Q: Let's start with the surface being covered. The target is a TetR-family transcriptional regulator from Sediminispirochaeta, possibly one domain of it, and the binder is a nanobody. Residues are numbered sequentially along each chain shown.
Target sequence: MSSRPLISACALKLFAERGYDAVGVQEIVDAAGITKPSLYHHFGSKKGLLEQLIAPLFQEVNEALARAASYHHDLPRNLDQAAACFFSFAEKQPLFSRLMLSMIHAPLKSEARLVVQPWLEEQYHTFENLFRLASGDHGNMKGRSKPFAATFLGMLHTYVSLFLDGNTDFDERVRHEAVRQFSYGIYS
Starting nanobody: QVQLVESGGGSVQAGGSLRLSCAASGVIKYILVLGWFRQAPGKQREFVAAIWRFIPRTYYADSVKGRFTITRDNAKNTMYLQMDSLKPEDTAVYYCNALDLRFGSPITQYWGQGTQVTVSS

Predicted starting complex, target first:
């Protein structure tokens, strides 16, 4: 009998649907058909389950973003590739993407927010570094890397939210228009 | 609305190898976890291995760890179970399994029809 993949799947679904704080350990074990001692044996705690569940998912998306944001004097390409990989990940992992957005917007001191914070900071620093390097080629961007990173990441999160709600698809036209609108703001 | 088709089963001598395949078709968008279970005669169906479809995360039963390897080819919507160092105890019908994790619906499991693996001494 295996409980780890089933526990992880049940927890992901429940956390994504109801929010991390609203889901008790008993509900997860009931959905997975196991016991609380079994869950604690595998994961240590509800927090440990969350951490172990999201780590490989965040590692995958954040590593893809870092590869896309590797600066070689072509900022427009970096922005397009980053949006493409982020949107593609959301299409493949819609439950995780819902959970991620909920954790990012959770109360500042909540357990979910504290657990997600290092992963969010990694995304932010990836784009901050990209815009900082690009400012060496685009002098009007000097000193503006932090708000550019925040705005770009915010745009990515917003489009994922629209997609999850059924208000957009992630076709090439939608991606290109989103990146283009952002880009006009940073080159001006 | 998901269909799973296993292949690759058969008979082999102890110590041998087999590779099982499971091809998924239909509405597979929400299938995030794929796995293998097996059922020997007179026993309950037991977990063998699982893999997340889009991240490198795998799970193995202790009885097969180090001998079996689960992989996937997302371009073909197919997962594989490489079974090495086979033992008579591995004799069972092997079932492909998929977890549908659609938002707002109960978790749905899909099962293949099974493929027989026989390991003789």
């Amino acid at each position: 009998m295996s409980s780890r993949p089933l526990i992880s799947a049940c927890a992901l679904k429940l956390f994504a649907e109801r929010g991390y704080d609203a889901v008790g350990v008993q509900e997860i074990v009931d959905a997975a058909g196991i016991t609380k001692p079994s869950l604690y044996h595998h994961f240590g705690s509800k927090k440990g389950l969350l951490e172990q569940l999201i780590a490989p998912l965040f590692q995958e998306v954040n590593e893809a973003l870092a590869r896309a944001a590797s600066y070689h004097h072509d900022l427009p390409r970096n922005l397009d590739q980053a949006a493409a990989c982020f949107f593609s990940f959301a299409e493949k992992q819609p439950l995780f993407s819902r959970l991620m957005l909920s954790m990012i917007h959770a109360p500042l001191k909540s357990e979910a927010r504290l657990v997600v914070q290092p992963w969010l900071e990694e995304q932010y620093h990836t784009f901050e570094n990209l815009f900082r390097l690009a400012s060496g080629d685009h002098g009007n961007m000097k000193g503006r890397s932090k708000p550019f990173a925040a705005t770009f990441l915010g745009m990515l999160h917003t489009y994922v939210s629209l997609f999850l709600d059924g208000n957009t698809d992630f076709d090439e036209r939608v991606r290109h228009e989103a990146v283009r609108q952002f880009s006009y703001g940073i080159y001006s | 609305q998901v269909q799973l088709v296993e292949s690759g089963g058969g008979s082999v001598q102890a110590g041998g190898s087999l590779r099982l395949s499971c091809a998924a078709s239909g509405v597979i968008k929400y299938i995030l976890v794929l796995g293998w279970f097996r059922q020997a005669p007179g026993k309950q169906r037991e977990f063998v291995a699982a893999i997340w479809r889009f991240i490198p995360r795998t799970y193995y039963a202790d009885s097969v760890k180090g001998r079996f390897t689960i992989t996937r080819d997302n371009a073909k919507n197919t997962m594989y179970l490489q079974m090495d160092s086979l033992k008579p105890e591995d004799t069972a019908v092997y079932y492909c399994n998929a977890l549908d994790l659609r938002f707002g619906s109960p978790i749905t499991q899909y099962w293949g029809q099974g493929t027989q693996v026989t390991v003789s001494s």
Which part of the target does the nanobody sit on?

A: A mostly helical face, greasy in the middle and charged around it. The target offers Pro5, Ala9, Cys10, Leu12, Leu57 and Leu95, with Lys13, Glu17, Glu60, Lys92 and Arg98 among them. The binder covers this with CDR2, CDR3 and framework residue Phe47. Binder Trp52 lies against target Leu12, Ile55 against Pro56 and Leu57, and Phe103 against Glu17, Leu95 and Arg98. The backbones of binder Arg102 and Ser105 hydrogen-bond to target Lys13, and that of Gly104 to Glu17. The structures and every verdict on binding here are computed, not measured in a laboratory, so real binding remains unknown.

Q: The first candidate carries S105G, in CDR3. What happens when that serine loses its side chain?

A: The candidate is predicted to bind more tightly, and it becomes the working design. Gly105 keeps the backbone hydrogen bond to target Lys13, which never depended on the serine side chain. Binder Leu101 loses its contact with Leu95, so the contacts don't explain the gain.

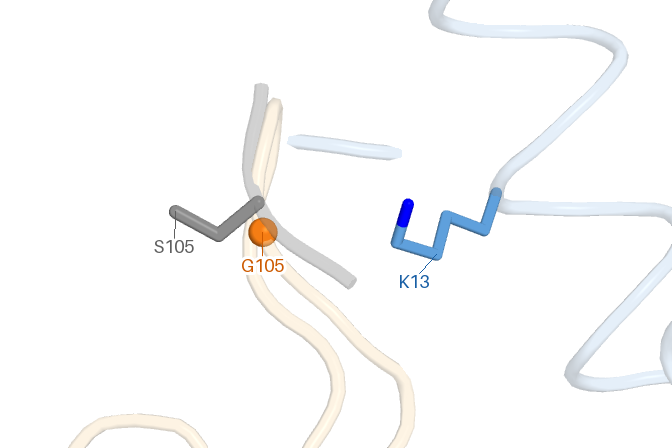
S105G beside target Lys13, with the old binder side chain in gray, the new one in orange and the target in blue. Only one of the repeated predictions is pictured each time, with dashes for its possible hydrogen bonds; the discussion ignores those that don't recur across predictions.

Q: Next is Q109E, near the end of CDR3. Does a negative charge there matter?

A: It makes no real difference to predicted binding, and the working design stays as it is. Neither Gln109 nor Glu109 makes a lasting contact with the target, which probably explains the indifference.

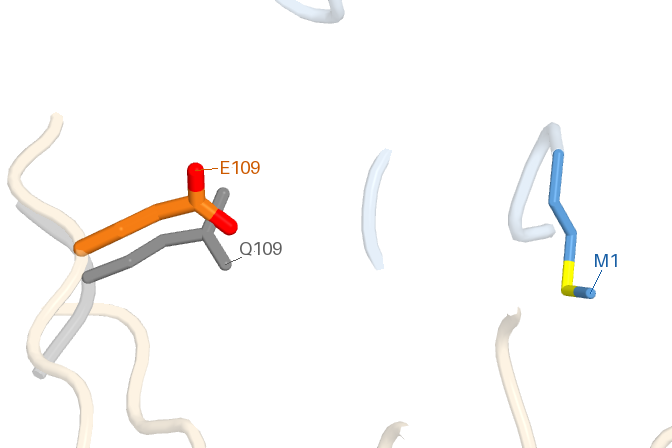
Q109E in the binder, shown with target Met1.

Q: What about F103E, which puts an acid in place of an aromatic ring in CDR3?

A: The candidate is predicted to bind about as well as the working design, so the change is not kept. Phe103 lies against target Glu17, Leu95 and Arg98. Glu103 gives up Glu17, holds on to the other two and forms a salt bridge with Arg98. The new charge pairing may roughly offset the lost aromatic contact.

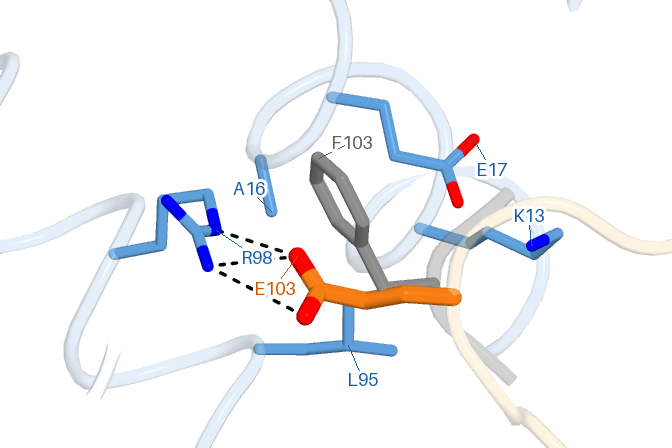
F103E in the binder, near target Glu17, Leu95 and Arg98.

Q: R57Y swaps a positive CDR2 residue for a neutral aromatic one. How does that candidate do?

A: It comes out level in predicted binding and is set aside. Arg57 sits close to target Arg4, a like charge, while also touching Pro56. Tyr57 removes the charge clash and keeps Pro56. Since no gain follows, the clash was probably mild.

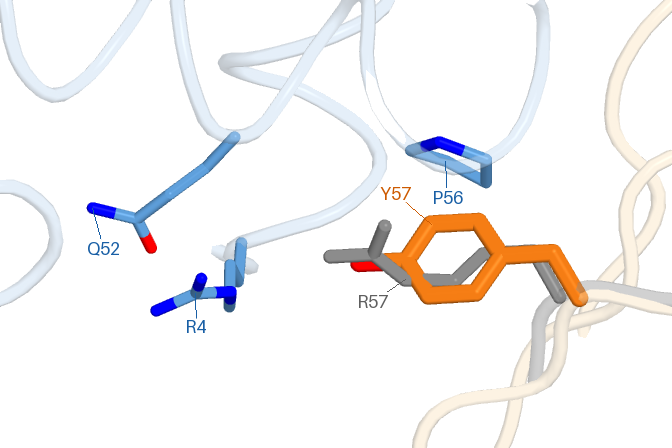
R57Y in the binder, near target Arg4 and Pro56.

Q: And G104W, which places the largest side chain where CDR3 has none?

A: Predicted binding is essentially unchanged, and Gly104 stays. The backbone hydrogen bond to target Glu17 survives, and Trp104 also rests against that same residue. A bulky, mostly greasy ring probably gains little from a charged partner.

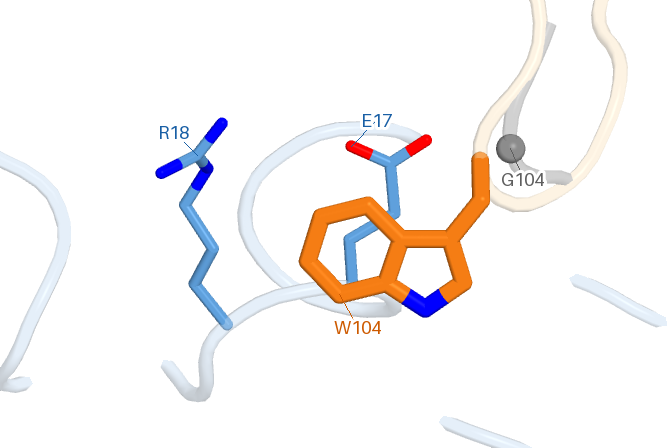
G104W in the binder, beside target Glu17 and Arg18.

Q: Back to position 103, this time with F103V. What does a small greasy residue do there?

A: This candidate is predicted to bind more weakly, so Phe103 remains. Val103 still meets target Leu95 but loses both Glu17 and Arg98. The likely reason is size: valine is too short to replace what phenylalanine covers. Glu103, by contrast, kept its hold on Arg98.

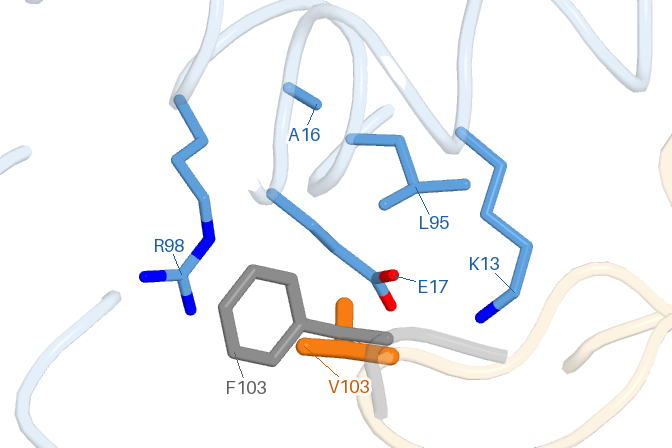
F103V in the binder, near target Glu17, Leu95 and Arg98.

Q: G105P puts a proline where the working design now has glycine. What is the result?

A: A much poorer predicted binder; the change is rejected. The backbone hydrogen bond from position 105 to target Lys13 disappears, and Pro105 settles against Leu14 and Ala31 instead. Neighbouring Phe103 loses all its target contacts, although Leu101 gains a backbone hydrogen bond to Lys13 and touches Leu95. Proline's rigid ring probably doesn't suit the loop shape needed here.

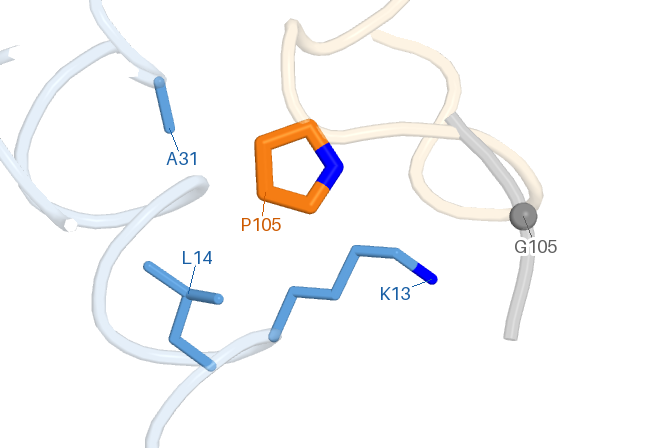
G105P near target Lys13, Leu14 and Ala31, with the old binder laid onto the new pose.

Q: Moving to CDR1, how does L32F fare?

A: It is predicted to bind more weakly, and Leu32 is retained. Leu32 only grazes target Lys92, Gln93 and Leu95, whereas Phe32 presses against Pro94. The bulkier ring may fit this edge less well, even though it makes a firmer contact.

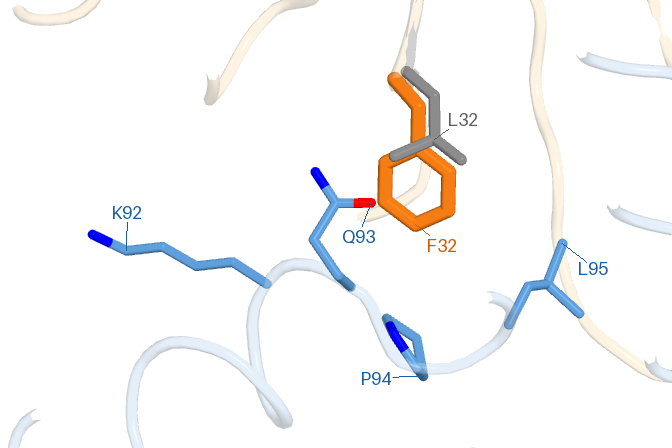
L32F in the binder, near target Lys92, Gln93, Pro94 and Leu95.

Q: V33L, one position along in CDR1, lengthens a greasy side chain slightly. Does that matter?

A: Yes: this is a better predicted binder, and Leu33 joins Gly105 in the working design. Val33 makes only slight contact with target Pro5, while Leu33 sits firmly against it. Binder Trp52 also gains Ala9. The extra greasy reach plausibly suits this nonpolar patch.

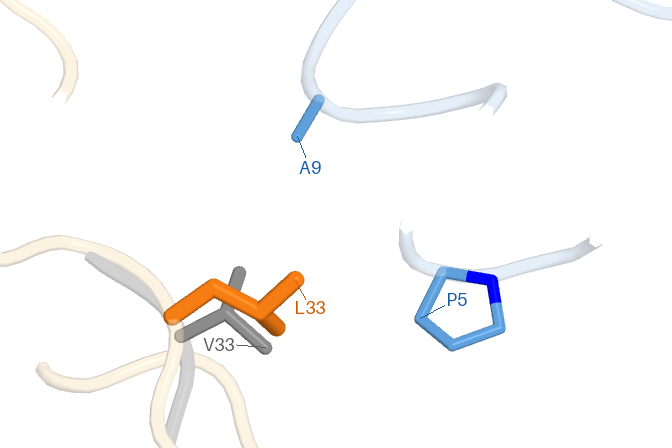
V33L in the binder, near target Pro5 and Ala9.

Q: With Leu33 in place, F103E is tried again. Is the answer different?

A: No, predicted binding again stays about level, and Phe103 is kept. Glu103 repeats its salt bridge with target Arg98 and its contact with Leu95, while losing Glu17. Binder Arg102 also gains a backbone hydrogen bond to Lys13. As before, gains and losses seem to balance.

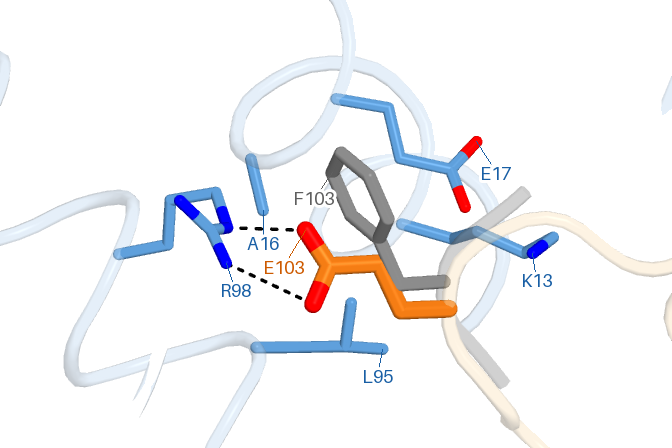
F103E in the binder carrying Leu33, near target Glu17, Leu95 and Arg98.

Q: I31N brings a polar side chain into CDR1. What does it do?

A: The candidate is predicted to bind much more weakly, so Ile31 stays. That is puzzling, because Ile31 has no lasting target contact while Asn31 reaches Gln93 and Leu95, and Arg102 gains a backbone hydrogen bond to Lys13. The contacts don't account for the loss.

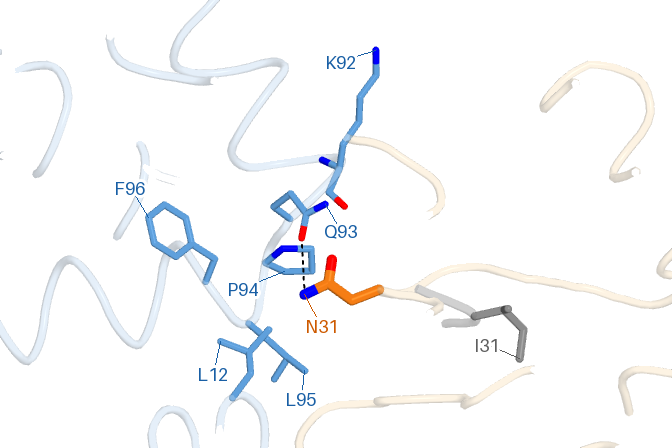
I31N near target Lys92, Gln93 and Leu95, with the old binder laid onto the new pose.

Q: The next candidate combines three changes: R57V in CDR2, with F103E and G105S in CDR3. G105S restores the starting serine. How do they do together?

A: Together they are predicted to bind more tightly, and all three enter the working design. Val57 keeps target Pro56, Glu103 brings its salt bridge with Arg98, and Ser105 keeps the backbone hydrogen bond to Lys13. Leu101 regains Leu95, and Arg102 gains a backbone hydrogen bond to Lys13. F103E alone was neutral twice, so the benefit may lie in R57V, G105S or the combination; nothing here separates them.

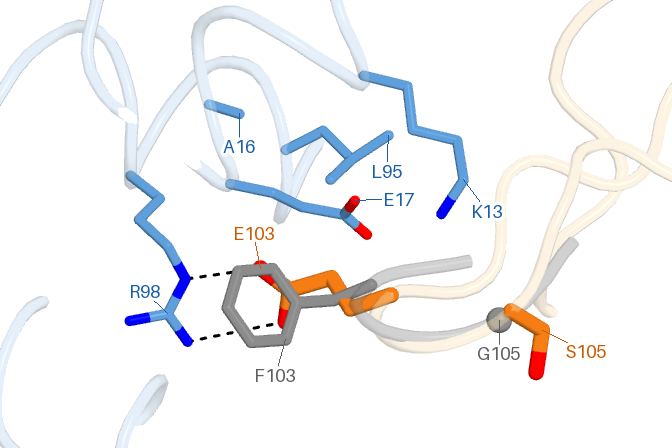
F103E and G105S in the binder, near target Lys13, Leu95 and Arg98.

Q: F54N replaces an aromatic CDR2 residue with a small polar one. What changes?

A: Very little in predicted binding, so Phe54 remains. Asn54 still touches target Lys92. Elsewhere the contacts trade places: framework residues Phe37 and Phe47 gain Ser3 and Arg45 gains Met1, while Ile55 loses Leu57 and Glu60. Keeping Lys92 probably helps the swap go unpunished.

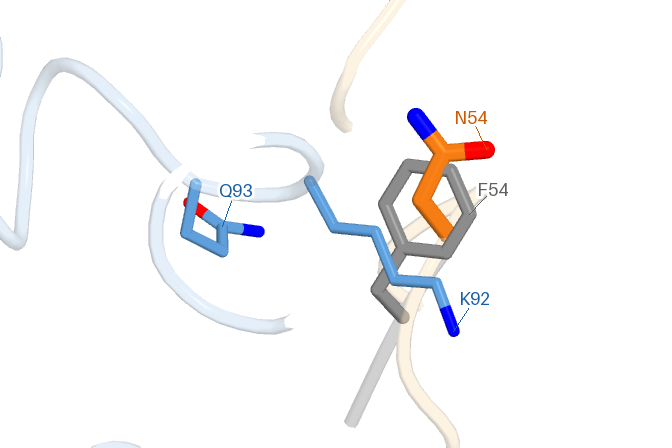
F54N in the binder, near target Lys92 and Gln93.

Q: Another triple: A50M and F54Y in CDR2, plus E103K in CDR3. What is the verdict?

A: This candidate is predicted to bind more weakly, and none of its changes is kept. Met50 still meets target Pro5 and Tyr54 still meets Lys92. Lys103, however, swaps a salt bridge with Arg98 for a like charge beside it, and Leu33 loses Pro5. The charge reversal is a plausible culprit, but the three changes were never tested apart.

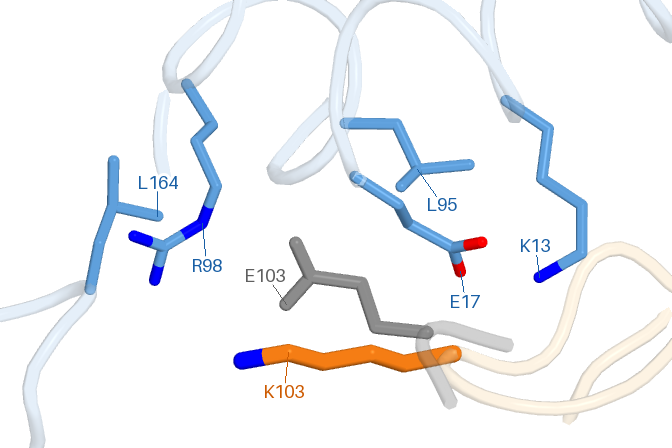
E103K in the binder, near target Lys13, Glu17, Leu95 and Arg98.

Q: And L33D in CDR1 with F54Y in CDR2 and L101Y in CDR3?

A: A much poorer predicted binder, with the whole nanobody shifted on the target; the working design stands. Asp33 loses Pro5 altogether, while Tyr101 still touches Ala9 and Leu95, and Tyr54 still touches Lys92. A charged side chain probably suits the greasy ground near Pro5 badly, though the blame can't be firmly assigned within the trio.

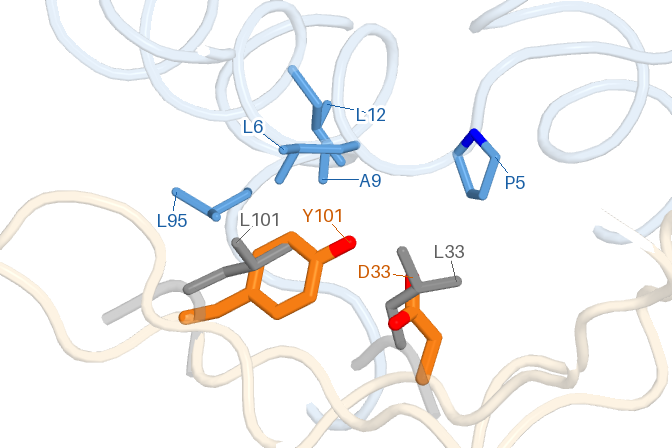
L33D and L101Y in the binder, near target Pro5, Leu6, Ala9 and Leu95.

Q: I31N returns, now alongside Val57, Glu103 and Ser105. How does it fare in this setting?

A: Here it is predicted to bind more tightly, and it is carried forward. Asn31 only brushes target Lys92 and Gln93, but Leu33 and Phe37 both gain Leu6, and Phe47 gains Ser3. Ala50 loses Pro5 and Ile55 loses Leu57. The same change was heavily penalized before, so its effect depends on its surroundings, for reasons the contacts don't reveal.

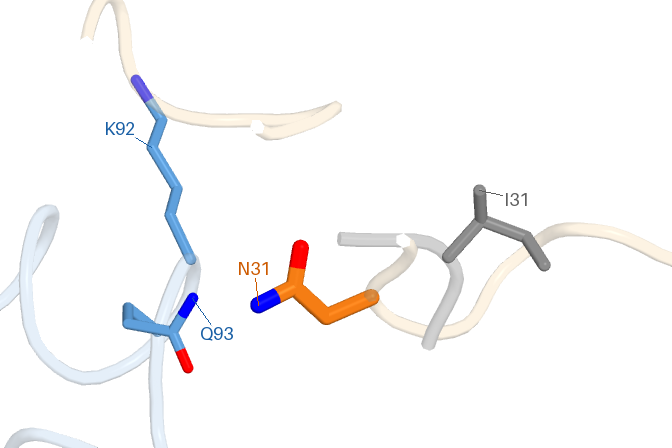
I31N in the later working design, near target Lys92 and Gln93.

Q: Which design finishes best, and how does it compare with the start?

A: This last one, predicted to bind far more tightly than the starting nanobody, with a confidently modelled interface. It differs by I31N, V33L, R57V and F103E; position 105 is serine again.
Final nanobody: QVQLVESGGGSVQAGGSLRLSCAASGVIKYNLLLGWFRQAPGKQREFVAAIWRFIPVTYYADSVKGRFTITRDNAKNTMYLQMDSLKPEDTAVYYCNALDLREGSPITQYWGQGTQVTVSS

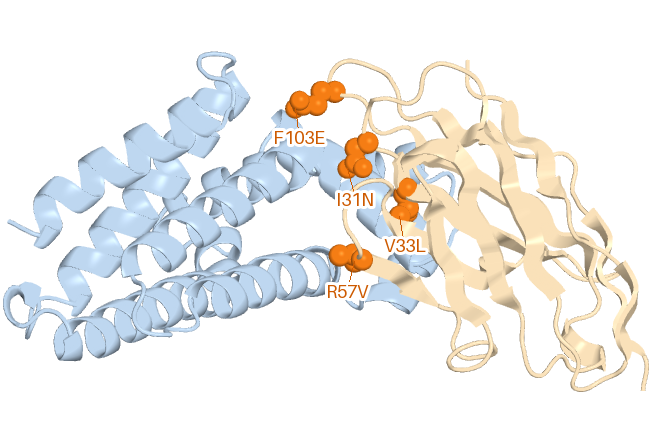
The whole final complex, with the target in pale blue, the binder in pale orange and the side chains that differ from the start as orange spheres.

Q: So what does this target want from a binder?

A: The predictions favor a greasy centre with well-placed charge at its edge. At binder position 33, leucine suits target Pro5 and Leu6 better than valine, and aspartate appears only in a much weaker combination. Trp52 covers Ala9 and Leu12, and Leu101 covers Ala9, so both are worth keeping nonpolar. At 32, leucine is favored over phenylalanine.

Position 103 needs reach towards Leu95 and Arg98. Phenylalanine or glutamate serves, valine falls short, and lysine is suspect beside Arg98. The CDR3 backbone should stay free to hydrogen-bond with Lys13 and Glu17: serine or glycine works at 105, while proline is best avoided. Position 104 tolerates even tryptophan, without reward.

Position 57 accepts arginine or tyrosine equally, and valine belongs to a winning combination. Position 54 has room for change as long as Lys92 stays covered. Asparagine at 31 is favored only in the later setting, so it should be retested whenever its neighbours change.